# Mutating a nanobody against a Mumia antibiotic biosynthesis monooxygenase

Target, antibiotic biosynthesis monooxygenase from Mumia: MVVRRCFAQVTLPLSVARVPLPDNGAARRSRARRSPMTINVVALFTVKEGEGPAFESAIATARPAMLAQEGCERYDLQRRVDDDAAYVLLEAYASGDALRQHGSSAEFTELVAAVTDLLAEPMEVLLLRPVGDQQG

Starting nanobody, numbered sequentially: QVQLVESGGGLVRPGGSLRLSCAASGSLSDLLVVGWYRQAPGKQRELVARITDRRDTLYADSVKGRFTISRDNAKNAVYLQMNSLKPEDTAVYYCNAHRIGDTMTFYWGQGTQVTVSS

Predicted complex (target, then binder):
Amino acid sequence: MVVRRCFAQVTLPLSVARVPLPDNGAARRSRARRSPMTINVVALFTVKEGEGPAFESAIATARPAMLAQEGCERYDLQRRVDDDAAYVLLEAYASGDALRQHGSSAEFTELVAAVTDLLAEPMEVLLLRPVGDQQG
Amino acid sequence: QVQLVESGGGLVRPGGSLRLSCAASGSLSDLLVVGWYRQAPGKQRELVARITDRRDTLYADSVKGRFTISRDNAKNAVYLQMNSLKPEDTAVYYCNAHRIGDTMTFYWGQGTQVTVSS
Repeated sequence: MVVRRCFAQVTLPLSVARVPLPDNGAARRSRARRSPMTINVVALFTVKEGEGPAFESAIATARPAMLAQEGCERYDLQRRVDDDAAYVLLEAYASGDALRQHGSSAEFTELVAAVTDLLAEPMEVLLLRPVGDQQG
Repeated sequence: QVQLVESGGGLVRPGGSLRLSCAASGSLSDLLVVGWYRQAPGKQRELVARITDRRDTLYADSVKGRFTISRDNAKNAVYLQMNSLKPEDTAVYYCNAHRIGDTMTFYWGQGTQVTVSS
């Protein structure tokens, strides 16, 4: 099962080119007033051989604090069925502002410190919006 | 693609000062957070300090009052002023940044050595 390729193929043609968050760094003031829109996140990790338990423990330790952040609605670590070294973190944020607050948080910077040296390659992160009422 | 290059490390006696620089190849205004991490031999990498695009700062307790992080968007650089250095500050110091946009992308420098010894 090639999870990263499927996600990239599904989302790249249109939504990447038109997602306003990256292009709106300079215009964030107007966006903050208009955007209580859900952002779903899929983060893809490949972990070094033997480091799976440490990686799982780091995420499990961080998870209660992440879910306590305003607007963090999901923070669920999954292991791929076909690859014990491959993980997916499923996240949801109530708004773009909640995602930015998460990304700026002490809890997130501490998690980055805890996991960076456990990864075999850089993580890949997809930012997604629900289609209609399909929250996922 | 953003590249981060650290400089300013070296050998210093306890009580001395160093200023680390992190130069970014792209615009700093696109980066949500820029920070300094350190890793001593046999230890996990730890956050030292970080500064956001709004210049909000966060420091590890072990460095509060001694270290100051600042951001100069005109020079595309982030600085860590390290005063009153202690042997416990000996580590490789890494610059890190991340951007939230169409995706979330992380950037790491290669590190610069800081050694505090008498």

All structures and changes in binding described here are computed predictions, not measurements.

## 1. V33E

Binder V33, in CDR1, rests against target S104. Compared with the starting design, V33E is predicted to bind far more weakly. No reliable pose emerges, perhaps because glutamate buries an unpaired charge against the target helix.

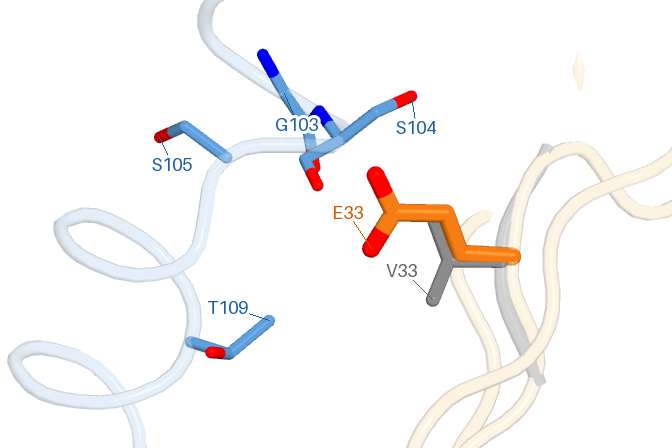
V33E overlaid on the earlier pose near target G103, S104 and T109, with the old side chain gray, the new one orange and target residues blue. Throughout, dashed lines are the polar contacts of just the one model drawn; the discussion ignores those that don't recur across predictions.

## 2. S29A and H98M

The binder is altered by S29A, at a CDR1 position without steady target contact, and H98M, where the CDR3 histidine hydrogen-bonds to the backbone of target G103 and touches F108. Its predicted grip tightens, and this variant becomes the running best.

A29 makes no steady contact, M98 lies against target G103, and binder Y37 gains target V112. Flexible, nonpolar methionine may fit the helix better, although neither mutation is tested alone.

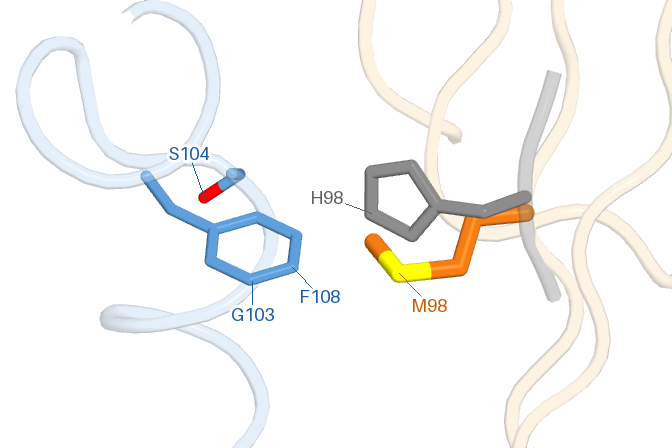
H98M beside target G103, S104 and F108.

## 3. R55G, G101T and M104Y

Binder R55 has no steady partner, while in CDR3, G101 grazes target L127 and M104 meets target V125. When R55G, G101T and M104Y enter the running best, predicted binding declines.

These positions keep the same contacts, and binder F106 gains target V112, so the contacts do not explain the loss.

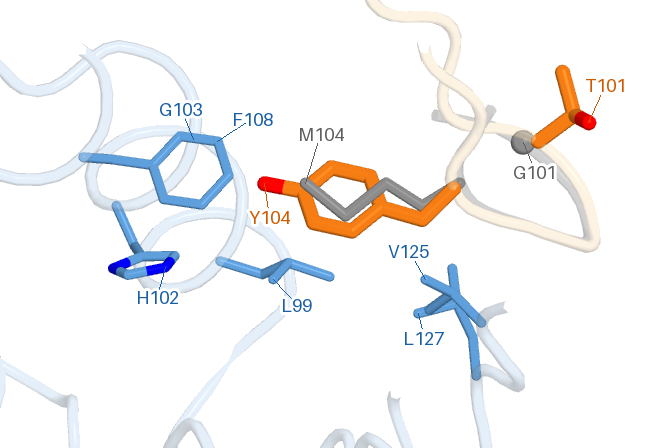
M104Y and G101T with target L99, F108, V125 and L127.

## 4. G101D

G101D puts a charge where the binder's glycine skims target L127. The binder with this mutation is a far weaker predicted hit than the running best.

D101 still only skims L127, but the pose shifts. Binder T103 loses its hydrogen bond to the backbone of target V125, and binder Q44 leaves target A114. Glycine may allow a loop shape that aspartate resists.

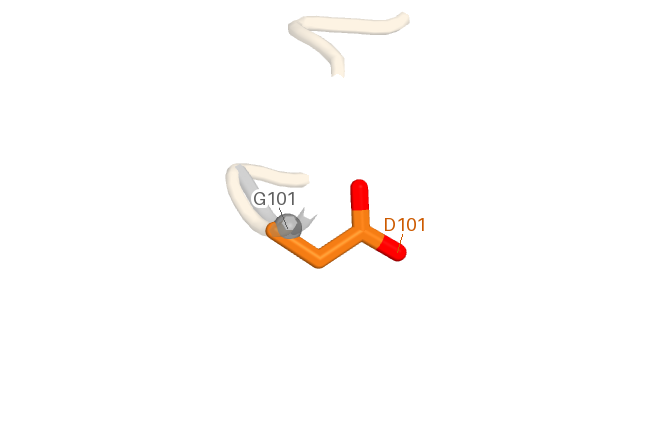
G101D, with the old binder overlaid on the new pose and no target residue near enough to draw.

## 5. L31F, V33S and M104L

Binder L31 has no steady contact, V33 meets target S104, and M104 meets target V125. Assessed for binding, the L31F, V33S and M104L variant is predicted to hold about as strongly as the running best, which is retained.

F31 remains unengaged, S33 lets go of S104, and L104 keeps V125. Binder M98 and F106 gain target F108 and V112, respectively, so gains and losses may cancel.

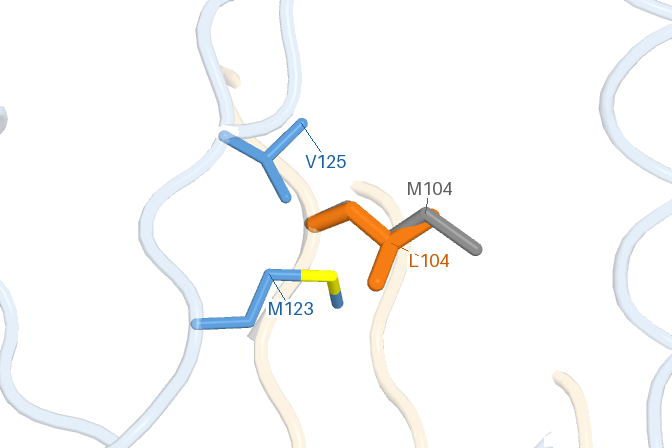
M104L near target M123 and V125, with the old binder overlaid on the new pose.

## 6. D53W

Binder D53, in CDR2, forms a salt bridge with target R100. Against the running best, D53W is predicted to be far weaker.

W53 only brushes target Q101 and S104. Losing the charge pair is the likely cause, and a new contact between binder D102 and target P13 does not compensate.

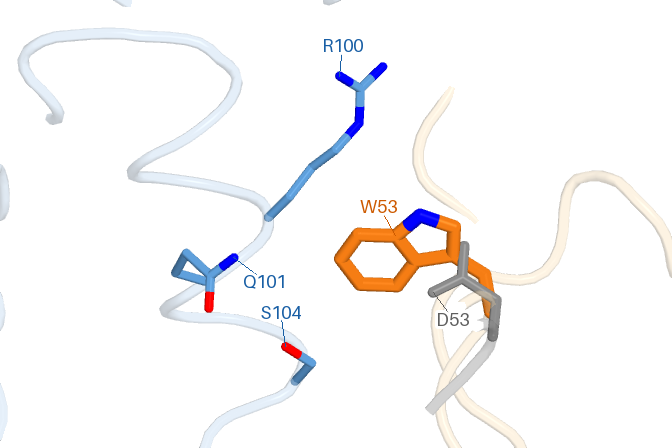
D53W beside target R100, Q101 and S104.

## 7. M98K

The binder is altered by M98K, replacing the methionine that lies against target G103. Its modelled grip loosens greatly.

K98 touches target F108 instead. Lysine is similarly long and flexible, but its charge is probably costly to shield from water on this largely nonpolar patch.

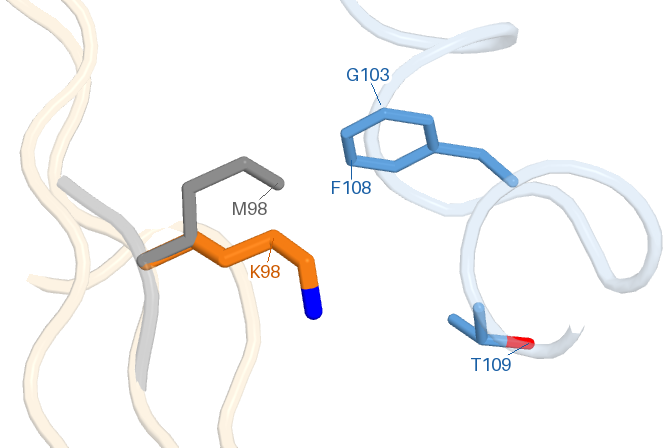
M98K near target G103, F108 and T109, with the old binder overlaid on the new pose.

## 8. G101W

Binder G101 makes only glancing contact with target L127. When G101W is introduced into the running best, computed binding declines.

The large ring adds no firm contact, and binder Q44 loses target A114. As with aspartate, the cost may lie in restricting the loop's backbone.

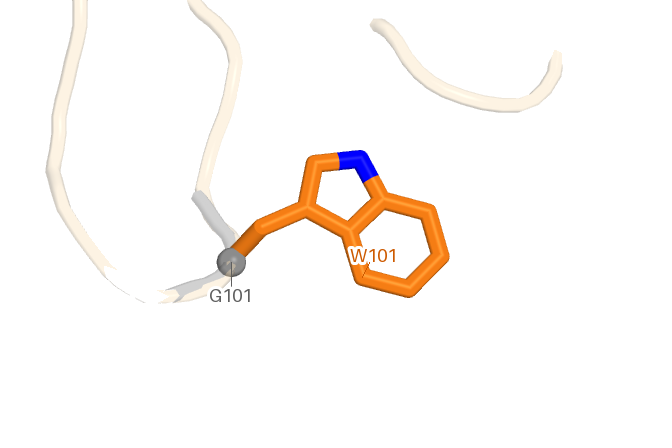
G101W, with no target residue near enough to draw.

## 9. R54D and M104L

Binder R54, in CDR2, lacks a steady partner, and M104 touches target V125. With R54D and M104L, the binder is predicted to be a comparable hit to the running best, which stays unchanged.

D54 finds no partner, L104 keeps V125, and binder F106 gains target V112. Leucine appears to be an adequate hydrophobic substitute for methionine.

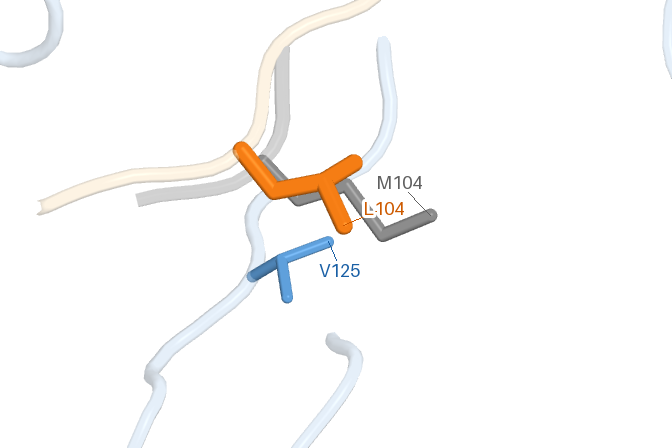
M104L beside target V125, with the old binder overlaid on the new pose.

## 10. V33I and R50S

Binder V33 and R50 both touch target S104, and R50 also hydrogen-bonds to its backbone. The V33I and R50S variant is predicted to bind less strongly than the running best.

I33 keeps its contact, but S50 has none. Although binder L32 gains target S104 and M98 gains target F108, the lost reach and hydrogen bond of arginine plausibly matter more. V33I may also contribute.

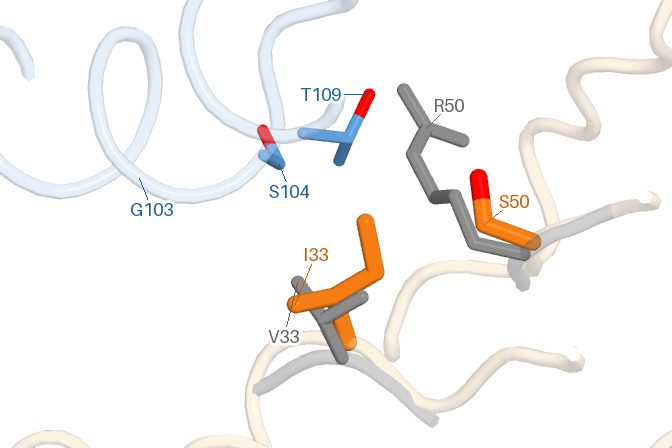
V33I and R50S with target G103, S104 and T109.

## 11. L32D

Binder L32, in CDR1, leans on target R100. L32D is about equivalent to the running best in predicted binding and is not adopted.

D32 makes only slight contact with R100 and forms no salt bridge. Loose electrostatic attraction may offset the lost packing.

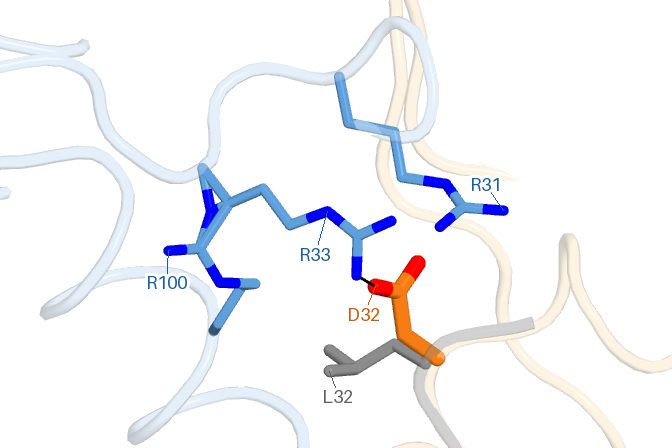
L32D near target R31, R33 and R100, with the old binder overlaid on the new pose.

## 12. L32D, R54D and M104L

The binder is altered by L32D, R54D and M104L together. Beforehand, L32 touches target R100, R54 has no steady contact, and M104 touches target V125. The predicted grip tightens, and all three mutations join the running best.

In a shifted pose, D32 forms a salt bridge with R100, D54 grazes target R29, and L104 keeps V125. Changes that are neutral in variants 9 and 11 thus help in combination, possibly because a more negative binder surface settles better against the target's arginines.

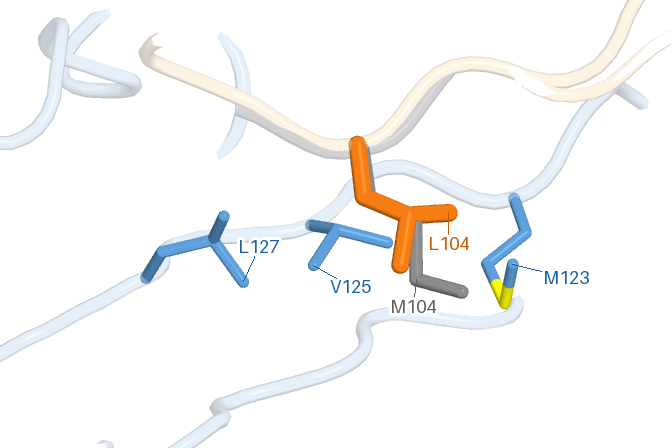
M104L near target M123, V125 and L127, with the old binder overlaid on the new pose.

## 13. R50Q, M98Q and D102M

Binder R50 hydrogen-bonds to the backbone of target S104, M98 covers target G103, and D102 brushes target L127. When R50Q, M98Q and D102M enter the running best, predicted binding falls sharply.

No dependable pose is found. Shortening residue 50 while making residue 98 polar may undermine two neighboring contacts, but the three effects cannot be separated.

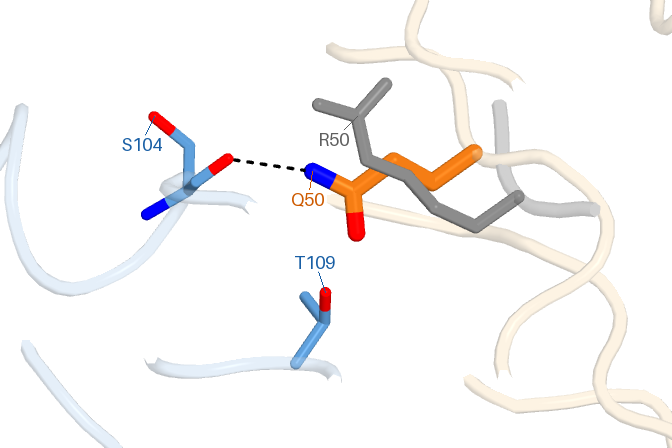
R50Q with target S104 and T109.

## 14. F106L

Binder F106, in CDR3, sits against target F108, V112 and M123. The binder with F106L is a stronger predicted hit and becomes the running best.

L106 keeps V112 and M123 but gives up F108. The smaller, branched side chain may fit this hydrophobic patch with less strain than the rigid ring.

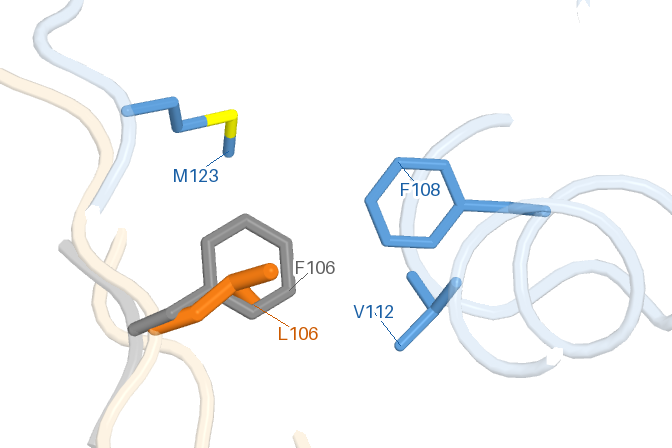
F106L among target F108, V112 and M123.

## 15. T103M and L104W

Binder T103 hydrogen-bonds to the backbone of target V125, which binder L104 also touches. Assessed for binding, the T103M and L104W variant is predicted to hold far less strongly than the running best.

W104 spreads across target L99, H102, G103, F108, V125 and L127, while M103 loses the hydrogen bond and merely grazes L127. The pose shifts, and binder Q44 and R45 leave target A113. Broader local packing apparently cannot repay these losses.

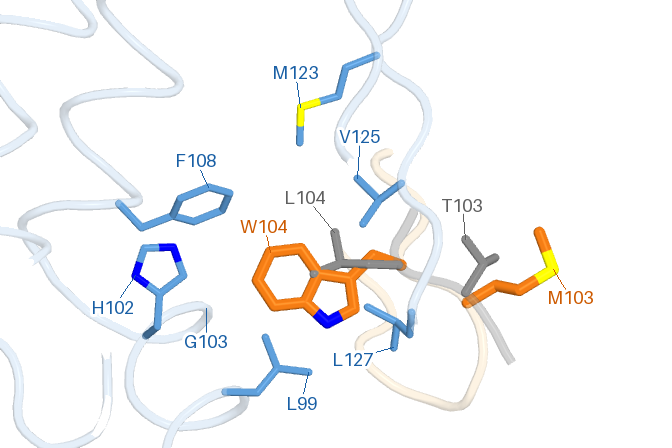
L104W and T103M with target L99, H102, F108, V125 and L127.

## 16. I100T

Binder I100, in CDR3, nestles against target L99 and R100. Against the running best, I100T is predicted to be far weaker.

T100 scarcely reaches either residue, and the pose shifts. Smaller, polar threonine probably removes a hydrophobic anchor.

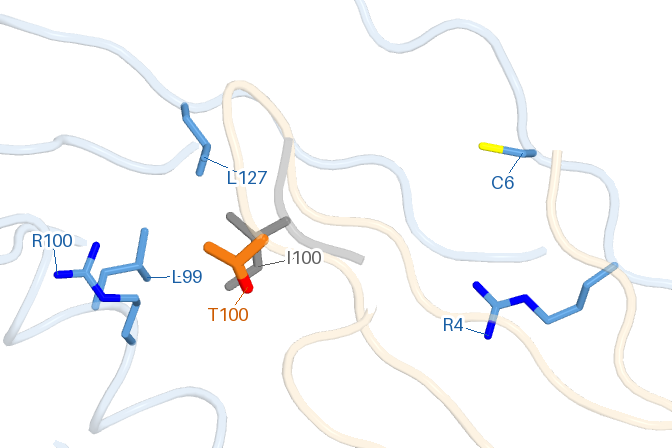
I100T near target L99, R100 and L127.

## 17. L104T and L106F

The binder is altered by L104T, at its contact with target V125, and L106F, at its contact with target V112 and M123. Its predicted grip loosens greatly.

T104 still meets V125, while F106 touches target F108 and M123. The pose shifts, separating binder Y37 from target T109 and binder R45 from target A113, and breaking binder T103's hydrogen bond. Reversing F106L probably costs something, and a polar residue at 104 may add to it.

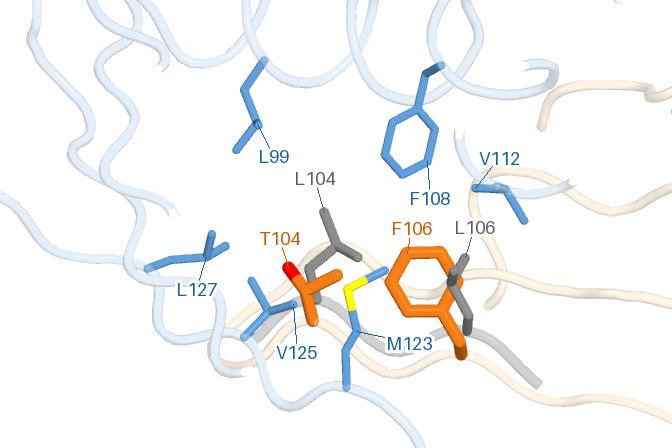
L106F and L104T with target F108, V112, M123 and V125.

## What this target wants from a binder

The best design is variant 14, carrying S29A, L32D, R54D, H98M, M104L and F106L. It is predicted to bind far better than the start, with a confidently modelled interface.

Final sequence: QVQLVESGGGLVRPGGSLRLSCAASGSLADLDVVGWYRQAPGKQRELVARITDDRDTLYADSVKGRFTISRDNAKNAVYLQMNSLKPEDTAVYYCNAMRIGDTLTLYWGQGTQVTVSS

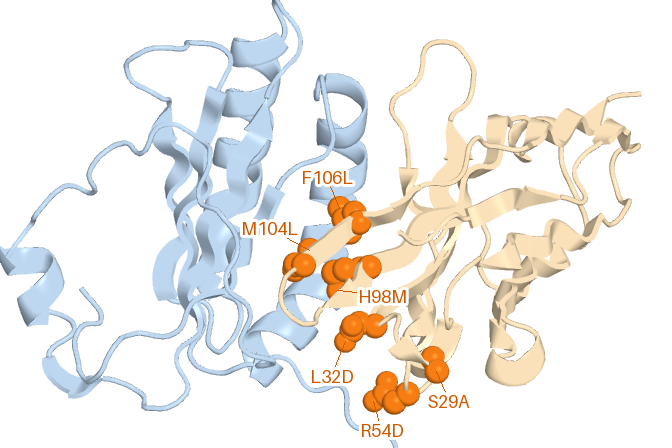
The final complex, with the target pale blue, the binder pale orange and side chains that differ from the start as orange spheres.

The predictions favor acidic residues at binder positions 32 and 53, paired with target R100, although D32 helps only alongside D54 and L104. In CDR3 they favor medium-sized nonpolar side chains: M98 on target G103, I100 on L99 and R100, L104 on V125, and L106 on V112 and M123. They also favor keeping binder G101 and, on the evidence of combined mutations, the hydrogen bonds from binder R50 and T103 to the target backbone.

Framework residues Y37, Q39, Q44, R45, L47 and W108 cover the target helix from T109 to D117, but no variant tests them. The predictions disfavor glutamate at binder position 33, lysine at 98, threonine at 100 and tryptophan at 53 or 101. Aromatic residues at 104 are also suspect, though they appear only alongside other mutations.